# A minibinder against a Sphingomonadales WYL domain-containing protein

The target was a WYL domain-containing protein from Sphingomonadales, possibly just one domain of it. Its site combined a helix bearing several arginines with hydrophobic strand residues and neighbouring loops. All structures and binding outcomes described here were computed, and none was measured in an assay.

Target sequence: MQQSPPDRRQTVETLSRAIAEWRMVNTTYNGEEMTLAPHQLFLRHDAMFVGAFNPGKNWRGPDDYRLSFFNLAGLGEVQIQTRGFRPLADYDGALPRPEDRSLFTLEPA

Starting sequence of the 67-residue binder: NILSPWLREQLQNFIDFVESLERRSGNKEDVDPDLIIAAEVLHPLLPEQVRKEIKEARARAGLGGAN

Modelled complex:
């Protein structure tokens, strides 16, 4: 699938910077607005994904916090925020599937 | 060691990624333009992190040099 919109580079740049600096991002995913704490970029075959914590989900409690995984093809404009985040307490850089390949991940605390 | 284990892993992952793209190109496989963009974005980002860690390591050692 060829992608040529001008915001694809900005999306990858902004997510990578936010991961490196532990900063929240605002975006839409398939039209739904959200604020995310991006932890990792990875490939699943040829699709690029971001693993991010979504504090807006209805979590039962902190022990249930997990990354959600978003195909970059479904993201709208990504806007880095001044608000920061701390990596999830149990984040260790693991990828969801054995075929996934890491592109960039935050430094665990 | 000057570089953190995290940064060494990021550098190795980048090398592995670029090598996989080169293998696909050499096998005449189509390469998704988004993968090329990712390589182009990460290429300058990782040296920025290397320079940051070297600067921090020099500060911890008391050398105080600008880099």
């Amino acid at each position: 699938m060829q992608q040529s919109p001008p915001d694809r580079r900005q999306t990858v740049e902004t997510l990578s910077r936010a991961i490196a600096e532990w900063r929240m991002v605002n975006t839409t995913y398939n039209g739904e607005e959200m604020t995310l704490a991006p932890h990792q970029l990875f490939l699943r075959h040829d699709a690029m994904f971001v693993g991010a914590f979504n504090p807006g989900k209805n979590w039962r409690g902190p022990d249930d916090y997990r990354l959600s995984f978003f195909n970059l093809a479904g993201l709208g404009e990504v806007q880095i925020q001044t608000r920061g985040f701390r990596p999830l307490a149990d984040y260790d850089g693991a990828l969801p599937r054995p075929e996934d390949r890491s592109l960039f991940t935050l430094e665990p605390a | 060691n000057i570089l953190s284990p995290w940064l060494r892993e990021q550098l190795q992952n980048f090398i592995d990624f670029v090598e996989s793209l080169e293998r696909r190109s050499g096998n005449k496989e189509d390469v998704d333009p988004d993968l090329i963009i990712a390589a182009e974005v990460l290429h300058p980002l990782l040296p920025e992190q290397v320079r940051k860690e070297i600067k921090e390591a020099r500060a911890r050692a008391g050398l105080g040099g600008a880099n």

From the binder's first helix, Trp6 and Gln10 hydrogen-bonded to the backbone of target Thr105, Phe17 lay against Leu43 and Leu103, and Arg24 paired with Asp46. The second helix brought leucines to the target's strands and acidic residues to Arg8, Arg9 and Arg17. Each round was compared with the parent sequence, the best design up to that point.

## Round 1: L35S

Within the binder, L35S sharply decreased predicted affinity. Leu35, in the second helix, had rested on target Leu43, whereas the serine variant could not be docked reliably. A small, polar side chain probably left that hydrophobic surface poorly covered.

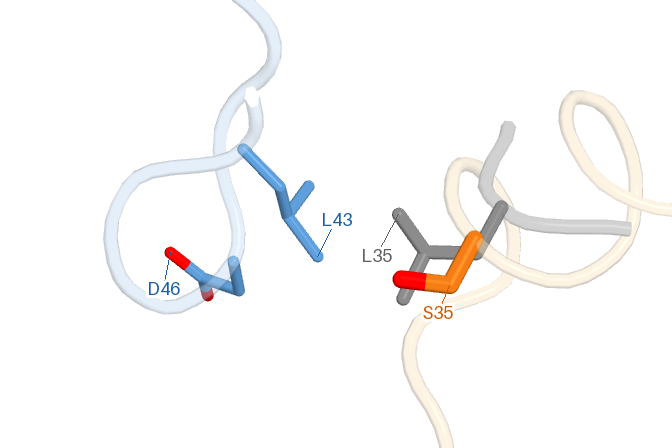
L35S beside target Leu43 and Asp46, with the old side chain gray, the new one orange and target residues blue. Only one of the repeated predictions is pictured each time, with dashes for its possible hydrogen bonds; the text counts only contacts that most of the models share.

## Round 2: D32N+D34I+L45V

This variant was predicted to bind far more loosely than the parent sequence. Binder Asp32, in a loop, had only grazed target Asp46, but Asp34 had formed a salt bridge with Arg8, and Leu45 had contacted Ser16 and Phe104. No dependable arrangement emerged. Losing the Asp34 charge or shortening Leu45 could have been responsible.

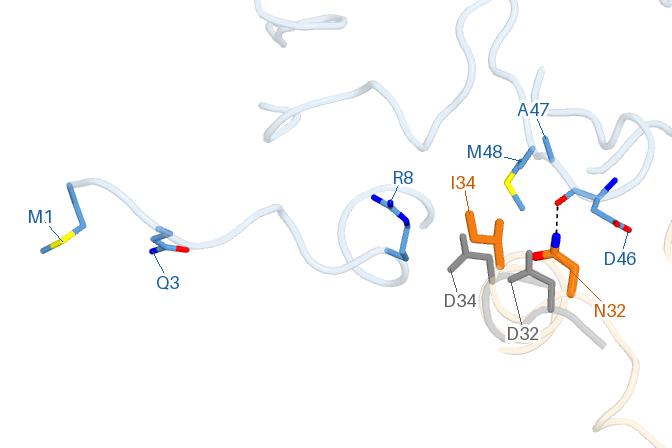
D34I and D32N near target Arg8, Asp46 and Met48.

## Round 3: F17Y

When F17Y was introduced, predicted affinity fell steeply. Binder Phe17 had nestled against target Leu43 and Leu103, and with tyrosine the binder's placement became uncertain. The added hydroxyl may have been hard to accommodate between leucines, whose side chains offer no hydrogen bonds.

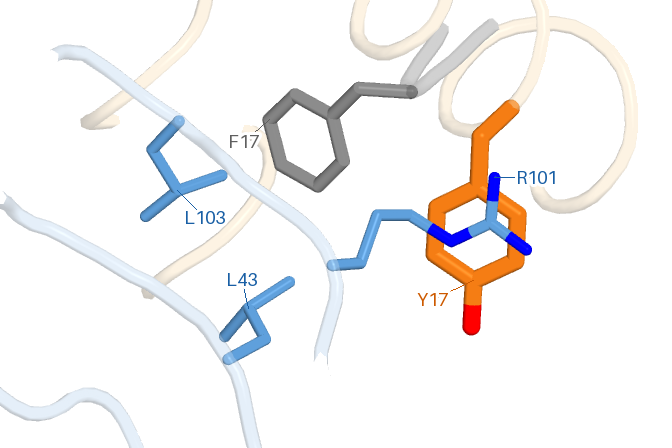
F17Y with target Leu43, Arg101 and Leu103.

## Round 4: E19A

Carrying E19A, the binder was predicted to bind more readily, and it became the parent sequence. Neither residue at this first-helix position made lasting contact with the target, so the interface did not explain the gain. Alanine's preference for helices may have helped.

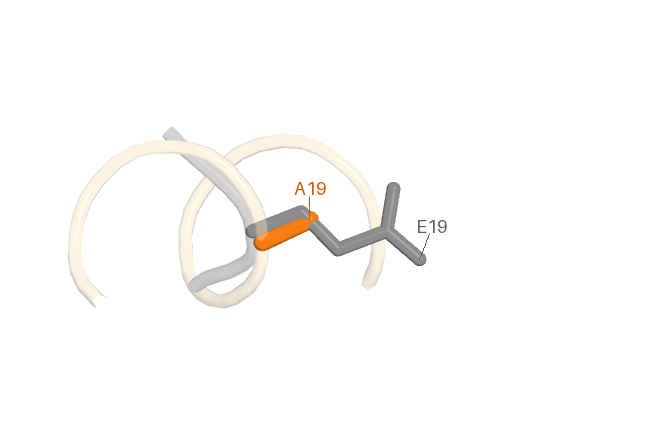
E19A, with no target residue close enough to draw.

## Round 5: L35A+E40A+L45H

With L35A+E40A+L45H, the modelled complex seemed much more loosely bound and had no trustworthy geometry. Binder Leu35 had covered target Leu43 and Asp46, Glu40 had paired with Arg9, and Leu45 had met Ser16 and Phe104. Hydrophobic bulk and a complementary charge were removed together, so their costs could not be separated.

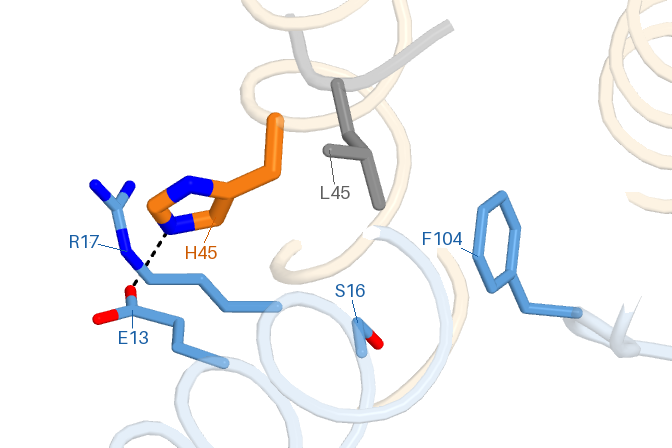
L45H among target Glu13, Ser16, Arg17 and Phe104.

## Round 6: K55A

The K55A substitution greatly decreased predicted affinity. Neither lysine nor alanine at this second-helix position engaged the target, yet binder Trp6 and Leu46 lost contact with target Phe104, and Gln10 lost its hydrogen bond to the Thr105 backbone. The effect appeared indirect, perhaps a shift in how the helices sat.

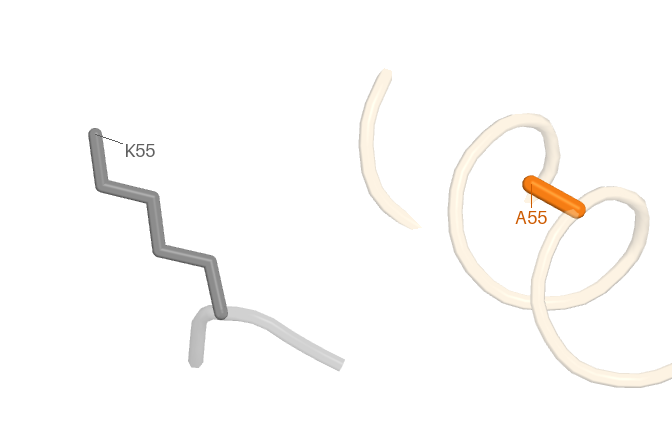
K55A, with the old binder laid onto the new pose and no target residue in range.

## Round 7: S20D

The S20D variant was expected to be far looser than the parent sequence. Position 20, in the first helix, had no persistent target contact before or after. Elsewhere, binder Leu35 gained target Met48, but Trp6 left Phe104, and both Trp6 and Gln10 lost their hydrogen bonds to the Thr105 backbone. Those losses plausibly outweighed the gain.

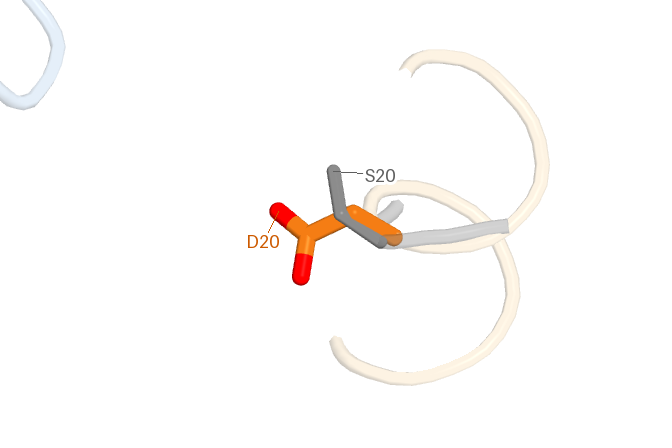
S20D, with no target residue near enough to show.

## Round 8: S20D+E22R+G65P

When these substitutions entered together, predicted affinity rose, and all were carried forward. None made sustained target contact, nor had the residues they replaced. Arg22 might have offset the charge of Asp20 in the binder's first helix, and Pro65 might have stiffened its terminal loop. Either way, the penalty for S20D alone evidently depended on context.

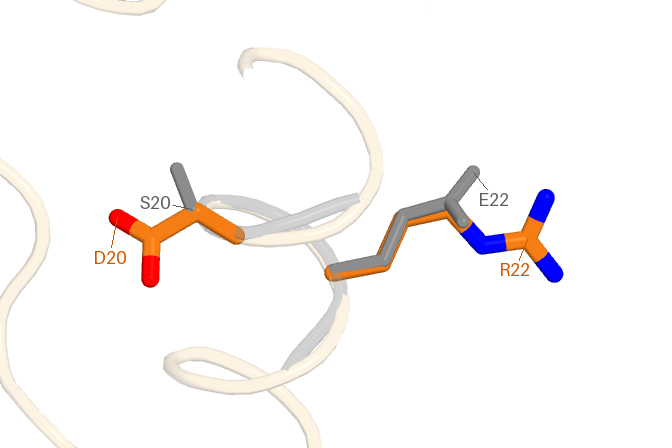
S20D and E22R, with no target residue within drawing distance.

## Round 9: E48R

Bearing E48R, the binder was predicted to bind less readily. Its Glu48 had formed a salt bridge with target Arg17, whereas arginine found no stable partner, and binder Leu45 also slipped off Ser16. Replacing an attractive charge with a like one probably loosened this part of the second helix.

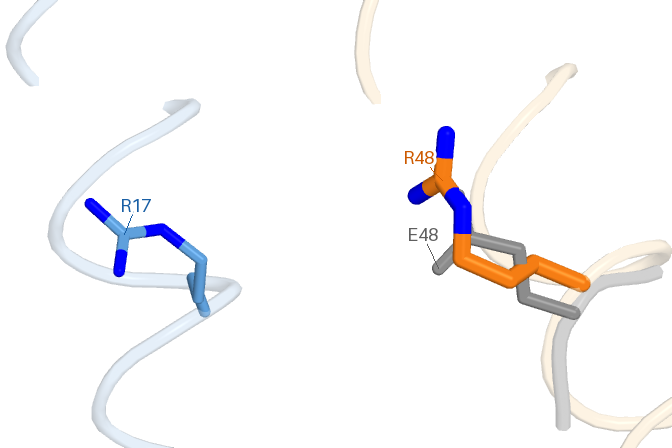
E48R beside target Arg17.

## Round 10: F17Q+R24F+V41A

With F17Q+R24F+V41A, the computed complex seemed far more weakly bound, and the binder's position was unresolved. Phe17 had contacted target Leu43 and Leu103, Arg24 had paired with Asp46, and Val41 had lain against Val12 and Glu13. Polar glutamine, uncharged phenylalanine and small alanine each looked ill-suited to those roles, but none was tested alone.

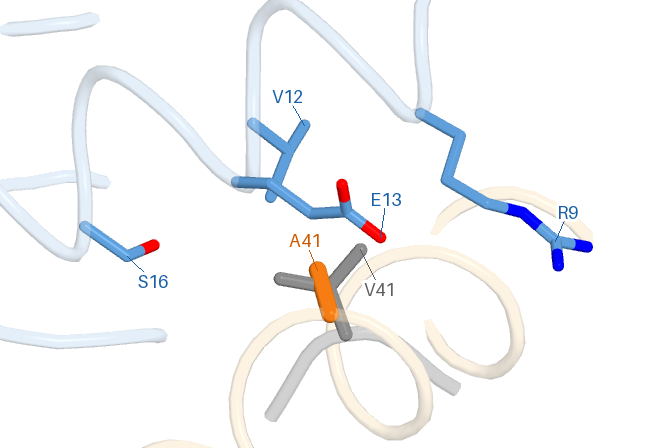
V41A facing target Arg9, Val12, Glu13 and Ser16.

## Round 11: N1D

Within the binder, N1D left predicted affinity essentially unaltered and was not retained. Neither asparagine nor aspartate at the amino terminus held on to the target, so the added charge apparently had little to act on.

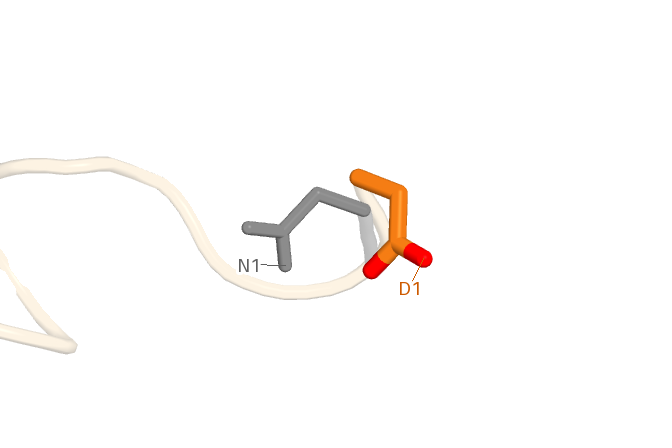
N1D, with no target residue close enough to appear.

## Round 12: Q10S+N13T+L45W

This combination was computed to be much looser than the parent sequence, with no credible binding mode. Binder Gln10 had hydrogen-bonded to target Thr105, including its backbone, Asn13 had brushed Ser102, and Leu45 had sat against Ser16 and Phe104. Serine may have been too short to reach Thr105, or tryptophan too large for the space leucine had filled.

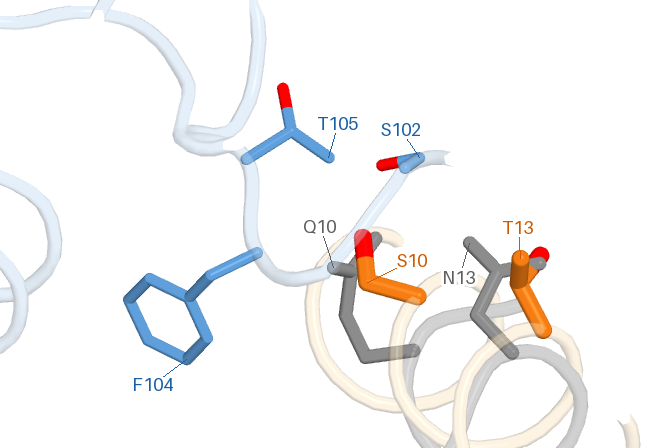
Q10S and N13T near target Ser102, Phe104 and Thr105.

## Round 13: P47K

When P47K was introduced, predicted affinity rose, giving a new parent sequence. Neither residue made regular target contact, and binder Trp6 actually lost its contact with target Pro108. The contacts therefore did not explain the gain, although removing a proline may have relaxed the second helix beside Leu45 and Leu46.

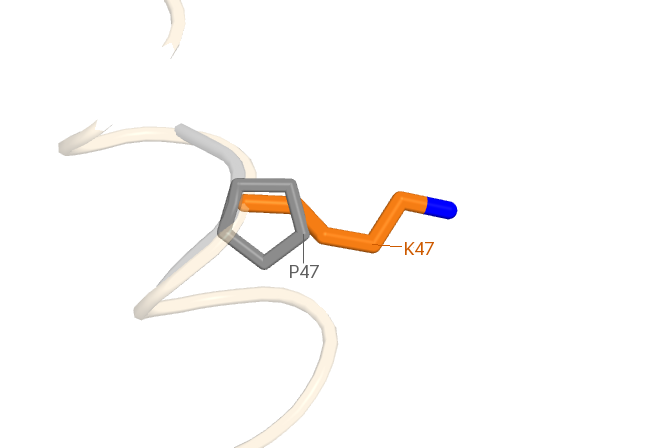
P47K, with no target residue in drawing range.

## Round 14: V41H

With V41H in place, the binder was expected to bind less readily. Its Val41 had touched target Val12 and Glu13, while histidine kept only Glu13. The larger, more polar ring seemed a poorer partner for Val12 than a compact aliphatic group.

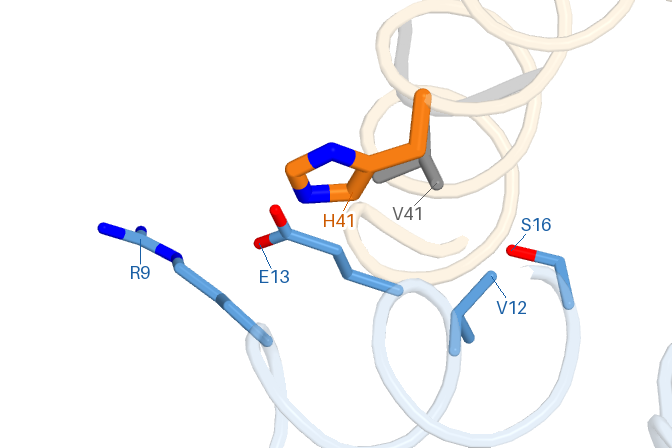
V41H opposite target Arg9, Val12, Glu13 and Ser16.

## Round 15: L35F+L42I+L45F

With L35F+L42I+L45F, the predicted complex seemed far more loosely bound. Both phenylalanines kept the leucines' contacts, with Phe35 adding target Ala47 and Met48, and Phe45 adding Arg17 and Ala20. Binder Asn13 and Arg24 also gained hydrogen bonds to target Ser102 and the His45 backbone, respectively.

However, binder Ile42 touched Val12 instead of Leu103 and Phe104, and Trp6 lost a hydrogen bond to Thr105. Broader contact apparently did not compensate for a poorer fit along the strand, though no single substitution could be blamed.

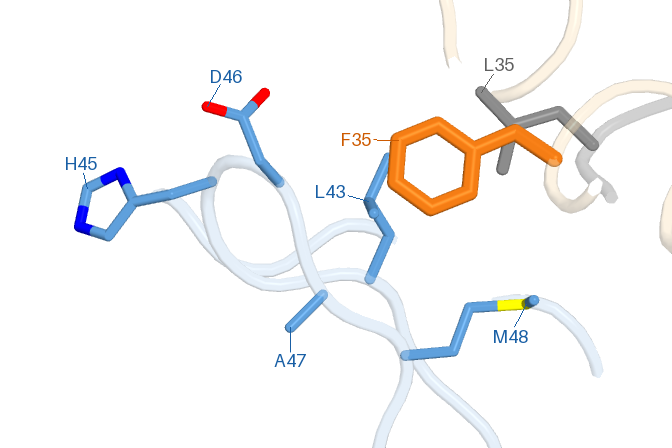
L35F near target Leu43, His45, Asp46, Ala47 and Met48.

## Round 16: G64P

G64P did not appreciably alter predicted affinity and was not kept. Neither glycine nor proline in the binder's terminal loop settled against the target, so any added rigidity seemed to matter little.

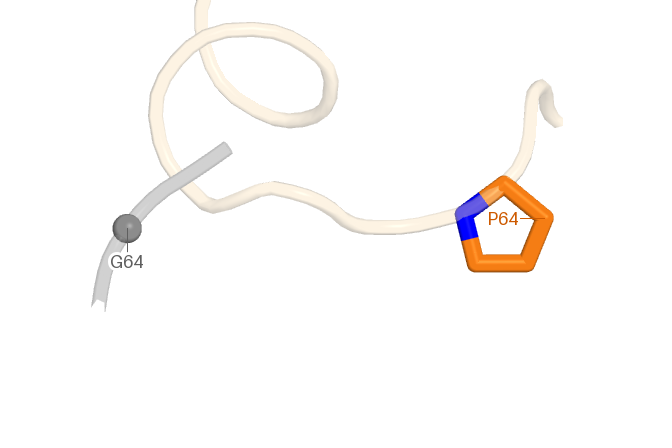
G64P, with the old binder superposed on the new pose and no target residue nearby.

## The final design

The best design came from round 13 and carried E19A+S20D+E22R+P47K+G65P. It had a confidently modelled interface and was predicted to bind far better than the starting design, although none of its substituted residues steadily contacted the target.

Final sequence: NILSPWLREQLQNFIDFVADLRRRSGNKEDVDPDLIIAAEVLHPLLKEQVRKEIKEARARAGLGPAN

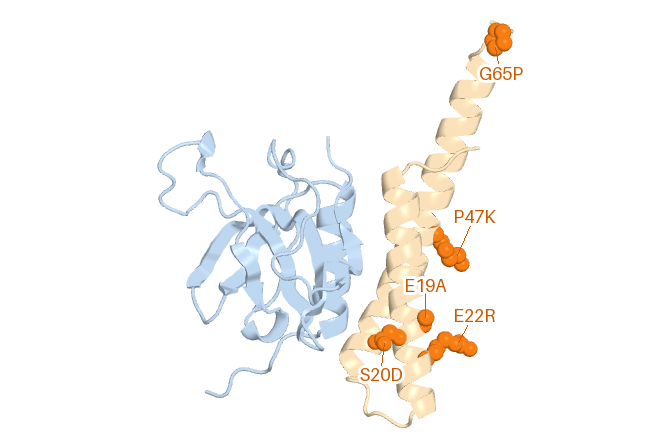
The final complex, with the target pale blue, the binder pale orange and side chains differing from the start as orange spheres.

## What the target wanted from a binder

The predictions favored hydrophobic side chains of closely matched size: binder Phe17 and Leu35 over target Leu43, Val41 against Val12, and Leu42, Leu45 and Leu46 around Phe104. Single substitutions supported this at positions 17, 35 and 41, where more polar replacements fared worse. Positions 42 and 45 were changed only in combinations, and position 46 never.

The favored designs also kept binder Trp6 and Gln10 hydrogen-bonded to the backbone around target Thr105. Acidic residues at binder positions 34, 40 and 48 met target Arg8, Arg9 and Arg17, while binder Arg24 met Asp46. Among these charges, only Glu48 was tested alone.

The predictions argued against reversing that charge, adding polarity to the hydrophobic contacts, or enlarging side chains simply to touch more of the target. They favored preserving the interface and varying positions outside it, with the caution that even there, substitutions such as K55A or S20D alone could disturb the contacts at target Phe104 and Thr105.